# Nanobody variants against molybdopterin synthase sulfur carrier subunit

The target was the molybdopterin synthase sulfur carrier subunit from Pezizomycotina.

Target sequence: MSTSTTFQIHYFASASTYTGKQTERLPAPLPLPQLFDTLESMYPGIKEKVLTSCGVSLGDEYVDVEADIQVMIHPGDEVAVIPPVSSG

Starting nanobody, numbered sequentially rather than by an antibody scheme: EVQLVESGGGLVQPGGSLRLSCAASGFTSPIDVMGWFRQAPGQEREFVALINVADGATDYSDSAKGRFTISRDNAKNTVYLQMNSLKPEDTGVYFCAAFVLEESDDDDTEFQYWGQGTQVTVSS

Co-folded model of the target and the binder:
């Protein structure tokens, strides 16, 4: 019998470059406001250099890591870290 | 030498309470998540409660919400399950489990460590 206790995180563009990964699993449950500090502990410097300009999605919806203080990332959820793209 | 040892099980009447404990020892890497599962005879093991060790965040099955509380004593590396308003349906063997992210494979998200279980019987 298996039970997932992780969520899947996807890194795009500069976030993928900084982490050296396209995706990985992280322990759940995790409060959404704790996501960036968790990533900073794993990848020093990522908050200032990458995450300050990123959007974050949980499932199919963009979320606000600082304002959505009651949102919990649950086992099995999918999260994406989406840096802005250059507009031409 | 890694061990999870459950205790606190027993026989209790419906409506009663029990507090389960799980003592973890011998771990060389930080535990990331601990949890409680239960199994009745002839049934699959089912999720009861989880706690993320880093920040204390918890998650519960629908059957446990409002009646059970998972908590952790970091000083003793021990996790508890406070079970209130017990029903005959809660009868089963309760297992403690631990997940260490550093020891997991990319494709393997299952708990790596399990205790022997402690019996909980809710009967009049």
């Amino acid at each position: 019998m298996s039970t997932s206790t992780t969520f899947q995180i996807h890194y795009f563009a500069s976030a993928s470059t900084y982490t050296g990964k396209q995706t990985e699993r992280l322990p759940a449950p995790l409060p959404l406001p704790q996501l960036f500090d968790t990533l900073e502990s794993m990848y020093p410097g990522i908050k200032e250099k990458v995450l300050t300009s990123c959007g974050v999605s949980l499932g199919d919806e963009y979320v606000d890591v600082e304002a959505d203080i009651q949102v919990m990332i649950h086992p099995g959820d999918e999260v994406a870290v989406i840096p802005p793209v250059s507009s031409g | 030498e890694v061990q999870l040892v459950e205790s606190g099980g027993g026989l209790v009447q419906p409506g009663g309470s029990l507090r389960l404990s799980c003592a973890a020892s011998g771990f060389t890497s930080p535990i990331d998540v601990m949890g409680w599962f239960r199994q009745a005879p002839g049934q699959e093991r089912e999720f009861v409660a989880l706690i993320n060790v880093a920040d204390g965040a918890t998650d519960y099955s629908d059957s446990a919400k409002g009646r059970f509380t998972i908590s952790r004593d970091n000083a003793k590396n021990t996790v508890y399950l406070q079970m209130n308003s017990l029903k005959p349906e809660d009868t089963g063997v309760y297992f403690c489990a631990a997940f260490v992210l550093e020891e997991s494979d990319d494709d393997d998200t299952e708990f790596q460590y399990w205790g022997q279980g402690t019996q909980v019987t809710v009967s009049s």

All structures and binding outcomes were computed, and none was measured.

## Trial 1: T58A+T109G

In the starting binder, T58 in CDR2 grazed target P29, and T109 in CDR3 packed against target T6 and R25. The modelled interface improved, and this variant became the working design.

G109 formed a hydrogen bond with target T5, backbone to backbone. A58 only brushed target P29 and M72, and binder A57 lost its contact with that proline. Removing the branched side chain at 109 may have let the main chains approach, although neither mutation was tested alone.

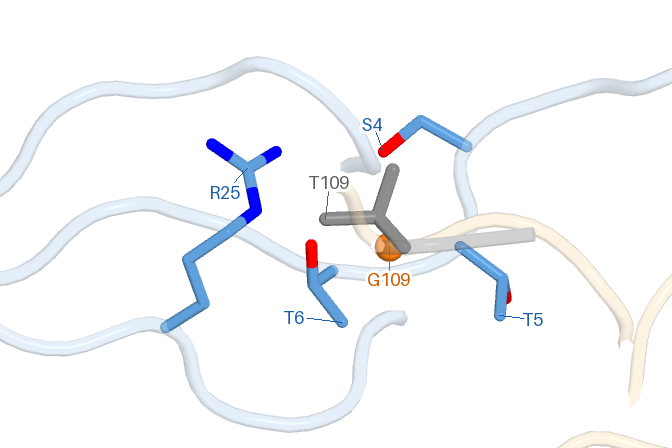
T109G beside target S4, T5, T6 and R25, with the old side chain in gray, the new residue in orange and target residues in blue. In every panel, a dashed line is a polar contact in that particular model; only those that persist from model to model count as bonds in the text.

## Trial 2: L101I+F111T

In CDR3, L101 lay against target P27, while F111 packed on target T5 and shared a backbone hydrogen bond with target T3. Predicted binding was weaker than for the working design.

I101 touched target T6 and P27, but T111 made no stable contact. The bond from G109 to target T5 disappeared, and binder E110 bonded to that residue instead. Loss of the aromatic ring may have let the loop shift, though L101I could also have contributed.

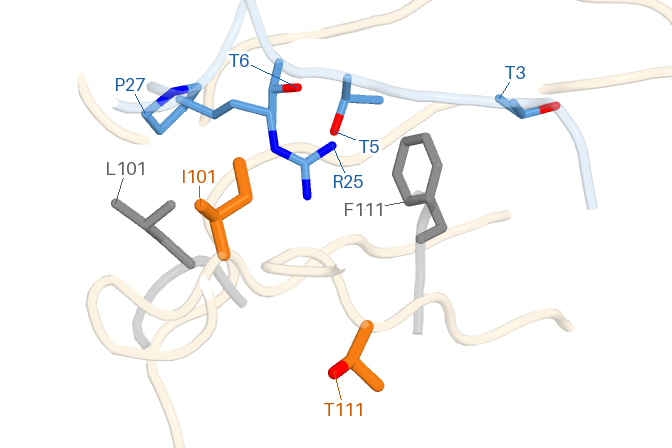
L101I+F111T with target T3, T5, T6, R25 and P27.

## Trial 3: D108E+G109T

Binder D108 lightly touched target T6 and R25, and G109 held the backbone bond to target T5. The variant scored far below the working design.

It could not be placed reliably on the target, so its contacts were unknown. Restoring threonine may have hindered the backbone approach, but its effect could not be separated from that of the longer acid at 108.

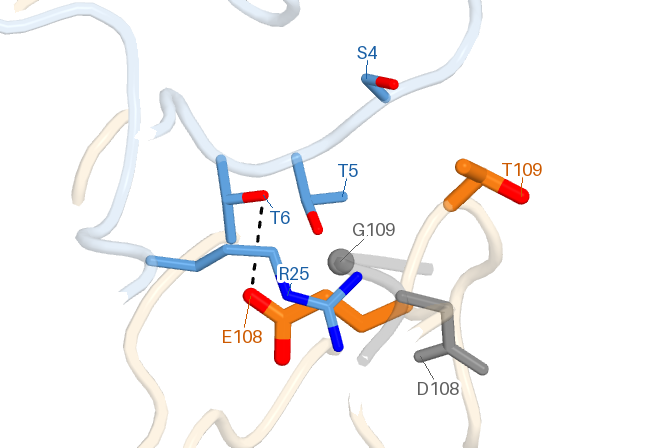
D108E+G109T near target S4, T5, T6 and R25.

## Trial 4: V33L+L50W

V33 in CDR1 rested against target T5 and P27, and L50 in CDR2 against target P29. Enlarging both side chains produced a large predicted loss.

No dependable binding geometry emerged. Proline rings offer nonpolar surface but little flexibility, so the extra bulk at either position may have held the binder away.

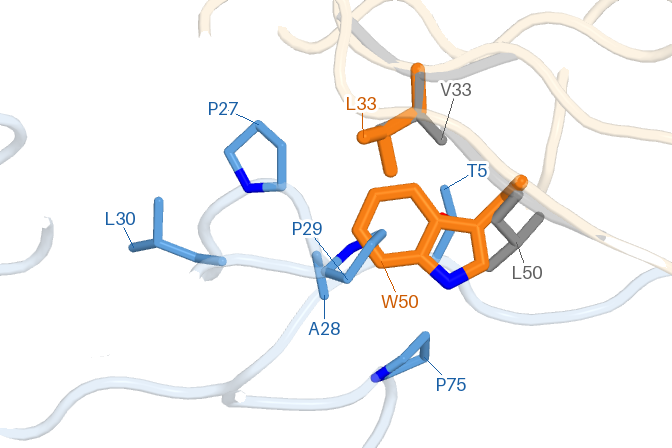
V33L+L50W overlaid on the earlier pose, near target T5, P27, P29 and P75.

## Trial 5: V33T+G109E

These mutations added a hydroxyl at binder V33, which contacted target T5 and P27, and a charged side chain at G109, the backbone partner of target T5. The modelled interface deteriorated sharply.

The binder's position became uncertain. Either a polar group in the valine's packing site or a glutamate beside the target backbone could have been responsible.

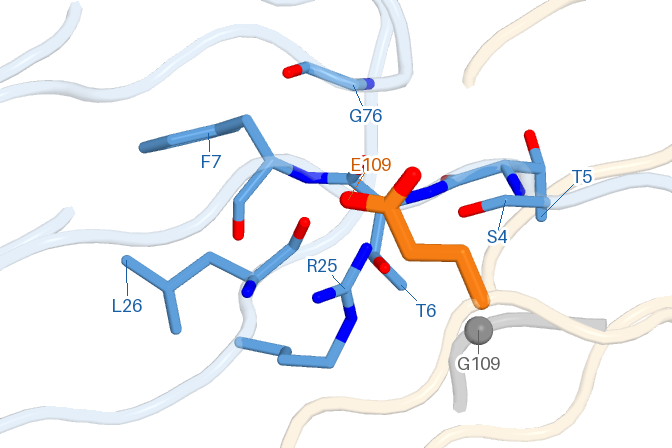
G109E overlaid on the earlier pose, near target S4, T5, T6 and R25.

## Trial 6: A57V+A58K

In CDR2, A57 packed against target P31 and M72, while A58 skimmed target P29 and M72. The pair was predicted to impair binding severely.

The model gave no trustworthy contacts. Valine may have crowded a site suited to a methyl group, or the long, charged lysine may have fitted poorly beside this nonpolar patch.

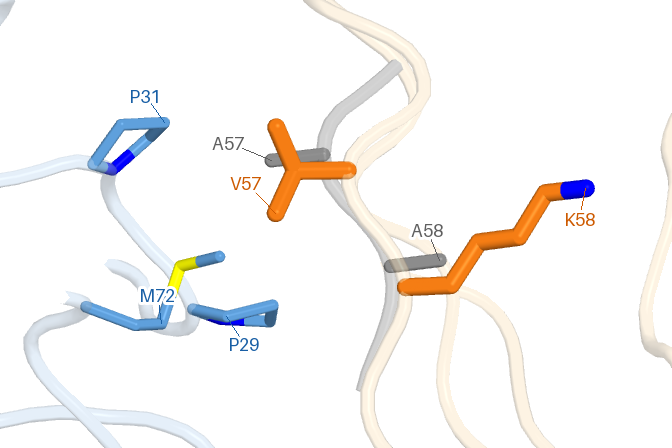
A57V+A58K with target P29, P31 and M72.

## Trial 7: L101A+D106Y

Binder L101 contacted target P27, whereas D106, further along CDR3, had no persistent target partner. Predicted binding was much weaker.

The arrangement of the complex was unresolved. Alanine may have been too short to reach the proline, and replacing aspartate with tyrosine may have altered the loop's shape.

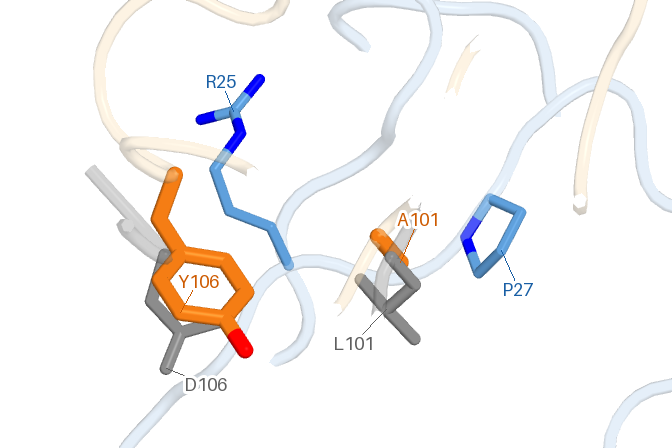
L101A+D106Y superimposed on the earlier pose, with target R25 and P27.

## Trial 8: D32I+D108W

D32 in CDR1 packed on target P27, and D108 in CDR3 sat at the edge of target T6 and R25. With hydrophobic residues replacing both acids, the variant scored far below the working design.

No reliable pose was obtained. Losing negative charge near target R25, or adding bulk to either loop, could have explained the result.

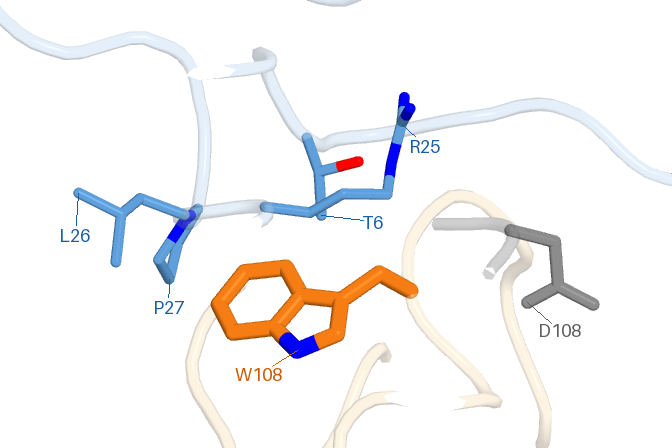
D108W superimposed on the earlier pose, with target T6, R25, L26 and P27.

## Trial 9: D105E+G109T

D105 in CDR3 made no lasting target contact, and G109 was bonded to the backbone of target T5. The result was a predicted loss.

The E105 backbone and binder S104 both bonded to target R25, while T109 touched target S4 and kept a backbone bond to target T5. In CDR2, N52 gained a bond to target P27 and A57 touched target P29. However, binder F37 and E110 lost their packing on target T3. The added hydrogen bonds apparently did not make up for a poorer fit along the target's N-terminus.

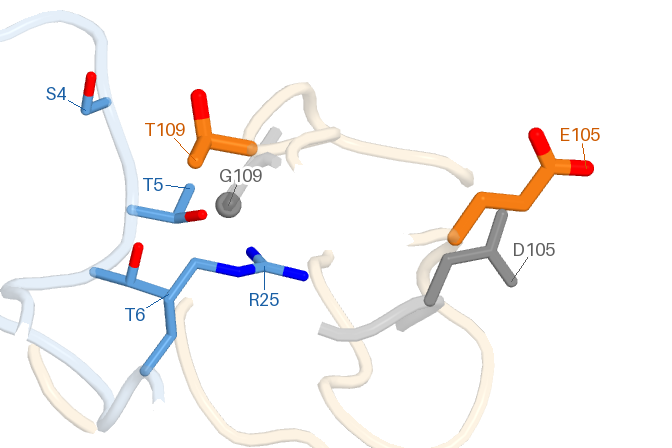
D105E+G109T beside target S4, T5, T6 and R25.

## Trial 10: D59S+D108R

D59 in CDR2 packed on target P29 and hydrogen-bonded to target H74, while binder D108 grazed target T6 and R25. The modelled interface deteriorated greatly.

The binder had no well-defined placement. Serine may have been too short to reach the histidine, and arginine at 108 may have been repelled by target R25.

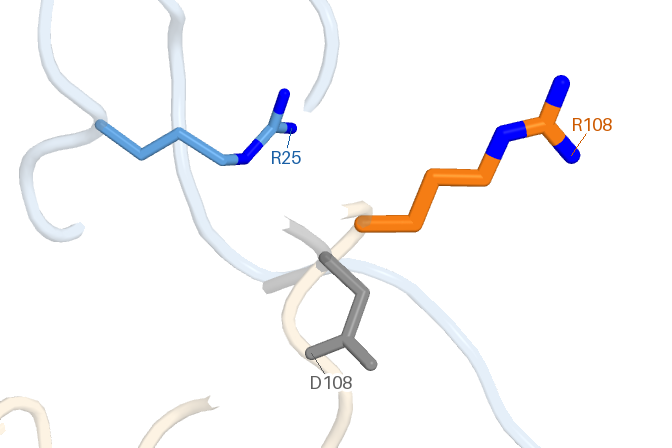
D108R overlaid on the earlier pose, next to target R25.

## Trial 11: F111Y

This mutation added a hydroxyl to binder F111, which lay against target T5 and bonded to the backbone of target T3. It was predicted to impair binding.

Y111 held no stable contact, G109 lost its bond to target T5, and binder E110 no longer touched target T3. In this version of CDR3, accommodating the hydroxyl probably disturbed the neighboring backbone.

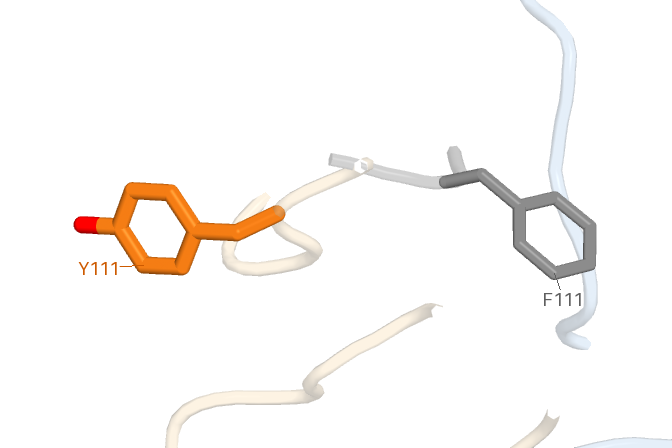
F111Y, with the earlier binder superimposed on the new pose.

## Trial 12: L50T+N52Y

Binder L50 and N52 both packed on target P29, and N52 also hydrogen-bonded to its backbone. A large predicted loss followed.

The pose was too uncertain to interpret. Tyrosine probably could not reproduce the close bond made by asparagine's compact amide, although a contribution from L50T was not excluded.

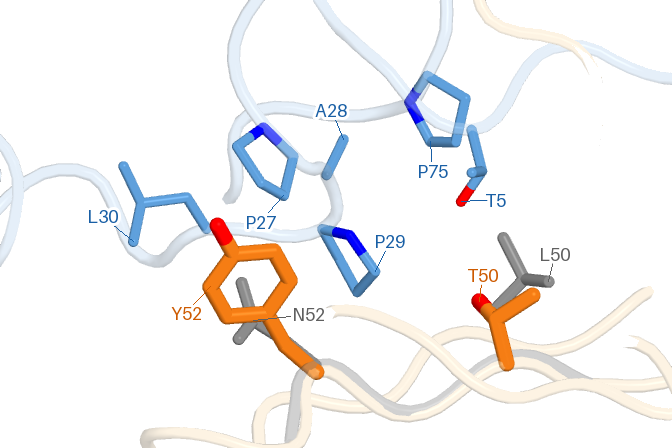
L50T+N52Y overlaid on the earlier pose, near target P27, P29, L30 and P75.

## Trial 13: V33T

Binder V33, packed against target T5 and P27, was now mutated alone. Predicted binding was far weaker than for the working design.

No credible placement was found. Threonine closely matches valine in shape, so the likely cost was putting a hydroxyl where a methyl had packed. This mutation was sufficient for a loss like that of trial 5, leaving the effect of G109E unknown.

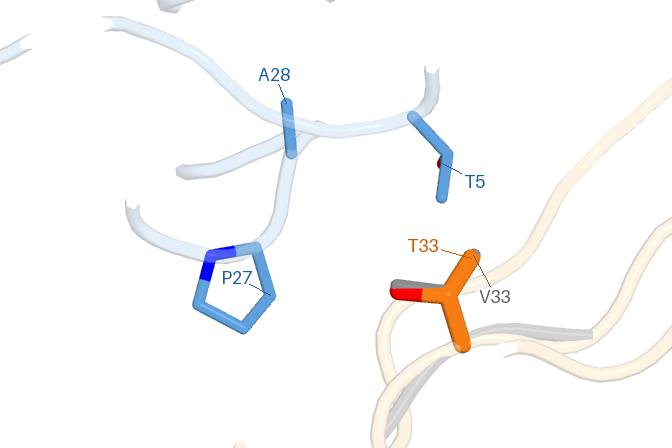
V33T superimposed on the earlier pose, with target T5, P27 and A28.

## Trial 14: D55S+G109N

D55 in CDR2 made only glancing contact with target L30, P31 and Q34, and binder G109 met target T5 through its backbone. The pair gave a predicted gain and was carried into the working design.

S55 bonded to the backbone of target P29. N109 kept a backbone bond to target T5, hydrogen-bonded to target T6 and R25, and packed on T6. Binder N52 gained a bond to the backbone of target P27, and A57 regained target P29. Framework F47 replaced binder F37 and E110 against target T3, while V33 lost contact with target P27.

Unlike threonine, asparagine is unbranched at the β-carbon, which may have allowed a close backbone approach while its amide reached polar partners. Neither mutation could be credited alone.

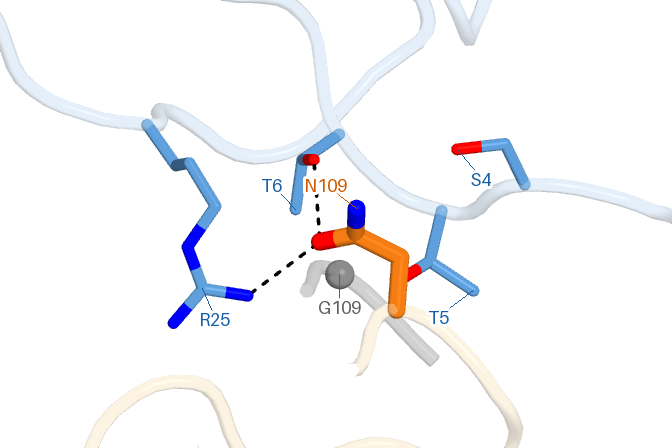
G109N with target S4, T5, T6 and R25.

## Trial 15: S55V

Valine replaced binder S55, which had bonded to the backbone of target P29. Predicted binding was stronger, and the variant became the working design.

V55 gave up the hydrogen bond and packed against target L30. This single mutation suggested that covering the leucine with nonpolar surface was worth more than a polar bond for which water could compete.

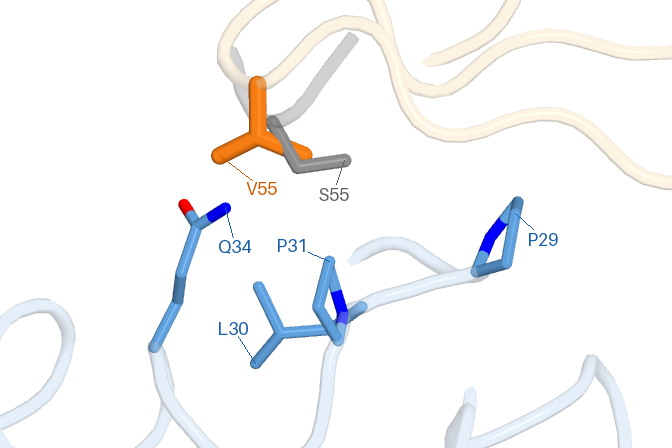
S55V beside target P29, L30, P31 and Q34.

## Trial 16: V33G+N109T

In the working design, V33 touched target T5 and once more P27, while N109 bonded to target T5, T6 and R25. The variant scored below it.

G33 had no steady partner, and T109 kept only a backbone bond to target T5. Binder S104 and D108 also lost their bonds to target R25. Both the missing valine packing and the thinner network around the arginine were plausible causes.

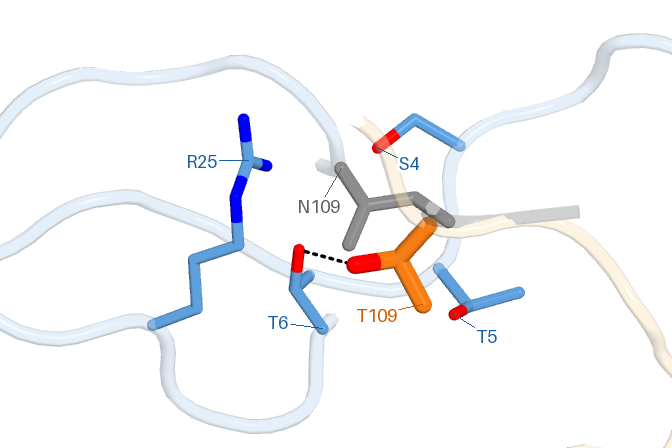
N109T near target S4, T5, T6 and R25.

## Trial 17: V55L+F99V

Binder V55 rested on target L30, and F99 in CDR3 on target T5 and T6. The modelled interface deteriorated markedly.

L55 still contacted target L30, but V99 reached only target T5. Binder L101 moved from target R25 to T6, S104 lost its bond to the arginine, and N109 no longer packed on target T6. These changes clustered in CDR3, suggesting that the aromatic ring had supported the loop, though F99V was not tested alone.

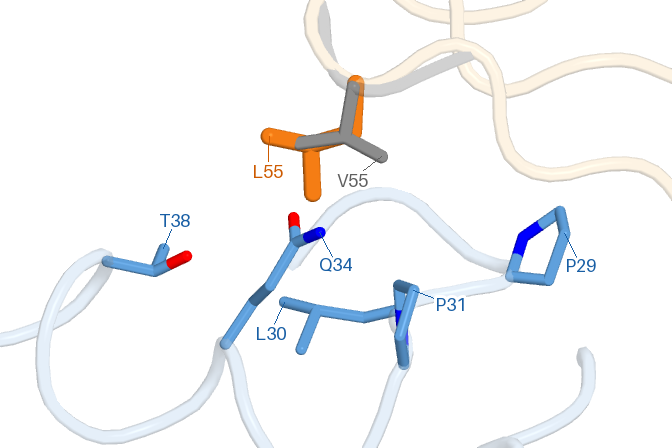
V55L with target P29, L30, P31, Q34 and T38.

## Trial 18: L50S+F111Y

Binder L50 packed against target P29 and P75, and F111 against target T5. Predicted binding was essentially unchanged, and the working design was retained.

S50 only brushed target P29, while Y111 kept the contact with target T5. The contacts did not explain why losing the leucine's packing carried no net cost. Tyrosine stayed in place here, unlike in trial 11, perhaps because N109 now helped secure the loop.

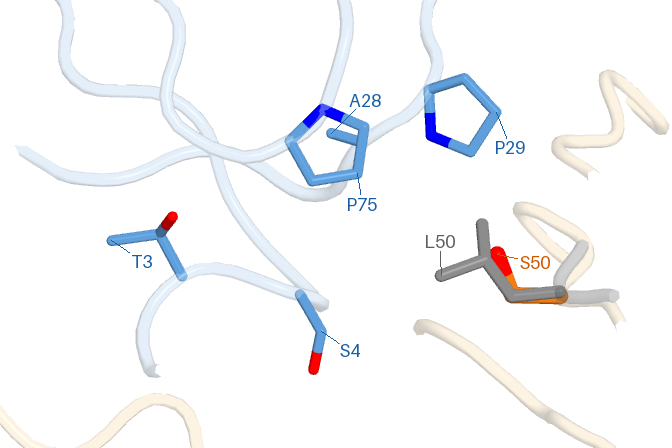
L50S near target T3, S4, A28, P29 and P75.

## Final design and predicted preferences

The best design was that of trial 15. It carried D55V+T58A+T109N relative to the starting nanobody and scored far above it.

Final sequence: EVQLVESGGGLVQPGGSLRLSCAASGFTSPIDVMGWFRQAPGQEREFVALINVAVGAADYSDSAKGRFTISRDNAKNTVYLQMNSLKPEDTGVYFCAAFVLEESDDDDNEFQYWGQGTQVTVSS

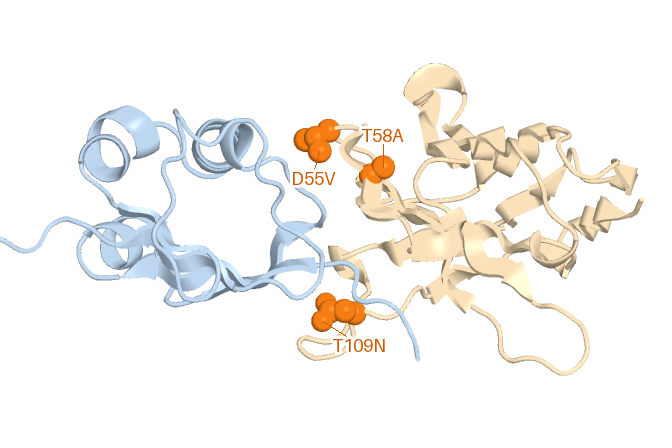
The final complex, with the target in pale blue, the binder in pale orange and side chains that differ from the start as orange spheres.

The predictions favored compact, largely nonpolar packing over the target's proline-rich stretch. Binder V33 met target T5 and P27, V55 covered target L30, and A57 fitted against target P29, P31 and M72. Short polar side chains supplied hydrogen bonds, from N52 to the backbone of target P27 and P29 and from D59 to target H74. The valines at 33 and 55 had the clearest support, each from a single mutation.

Along the target's N-terminal segment, the favored binder placed aromatic F99 and F111 against target T5 and used N109 to link target T5, T6 and R25. Binder S104 and the backbones of D105, D106 and D108 also bonded to that arginine, with L101 packed alongside.

The predictions argued most directly against polar threonine at binder position 33. Paired mutations, which were less conclusive, also disfavored threonine at 109, loss of the ring at 99 or 111, added bulk at 33, 50, 52, 57 or 58, and replacement of D108. Tyrosine at 111 depended on its context and brought no predicted gain in either trial.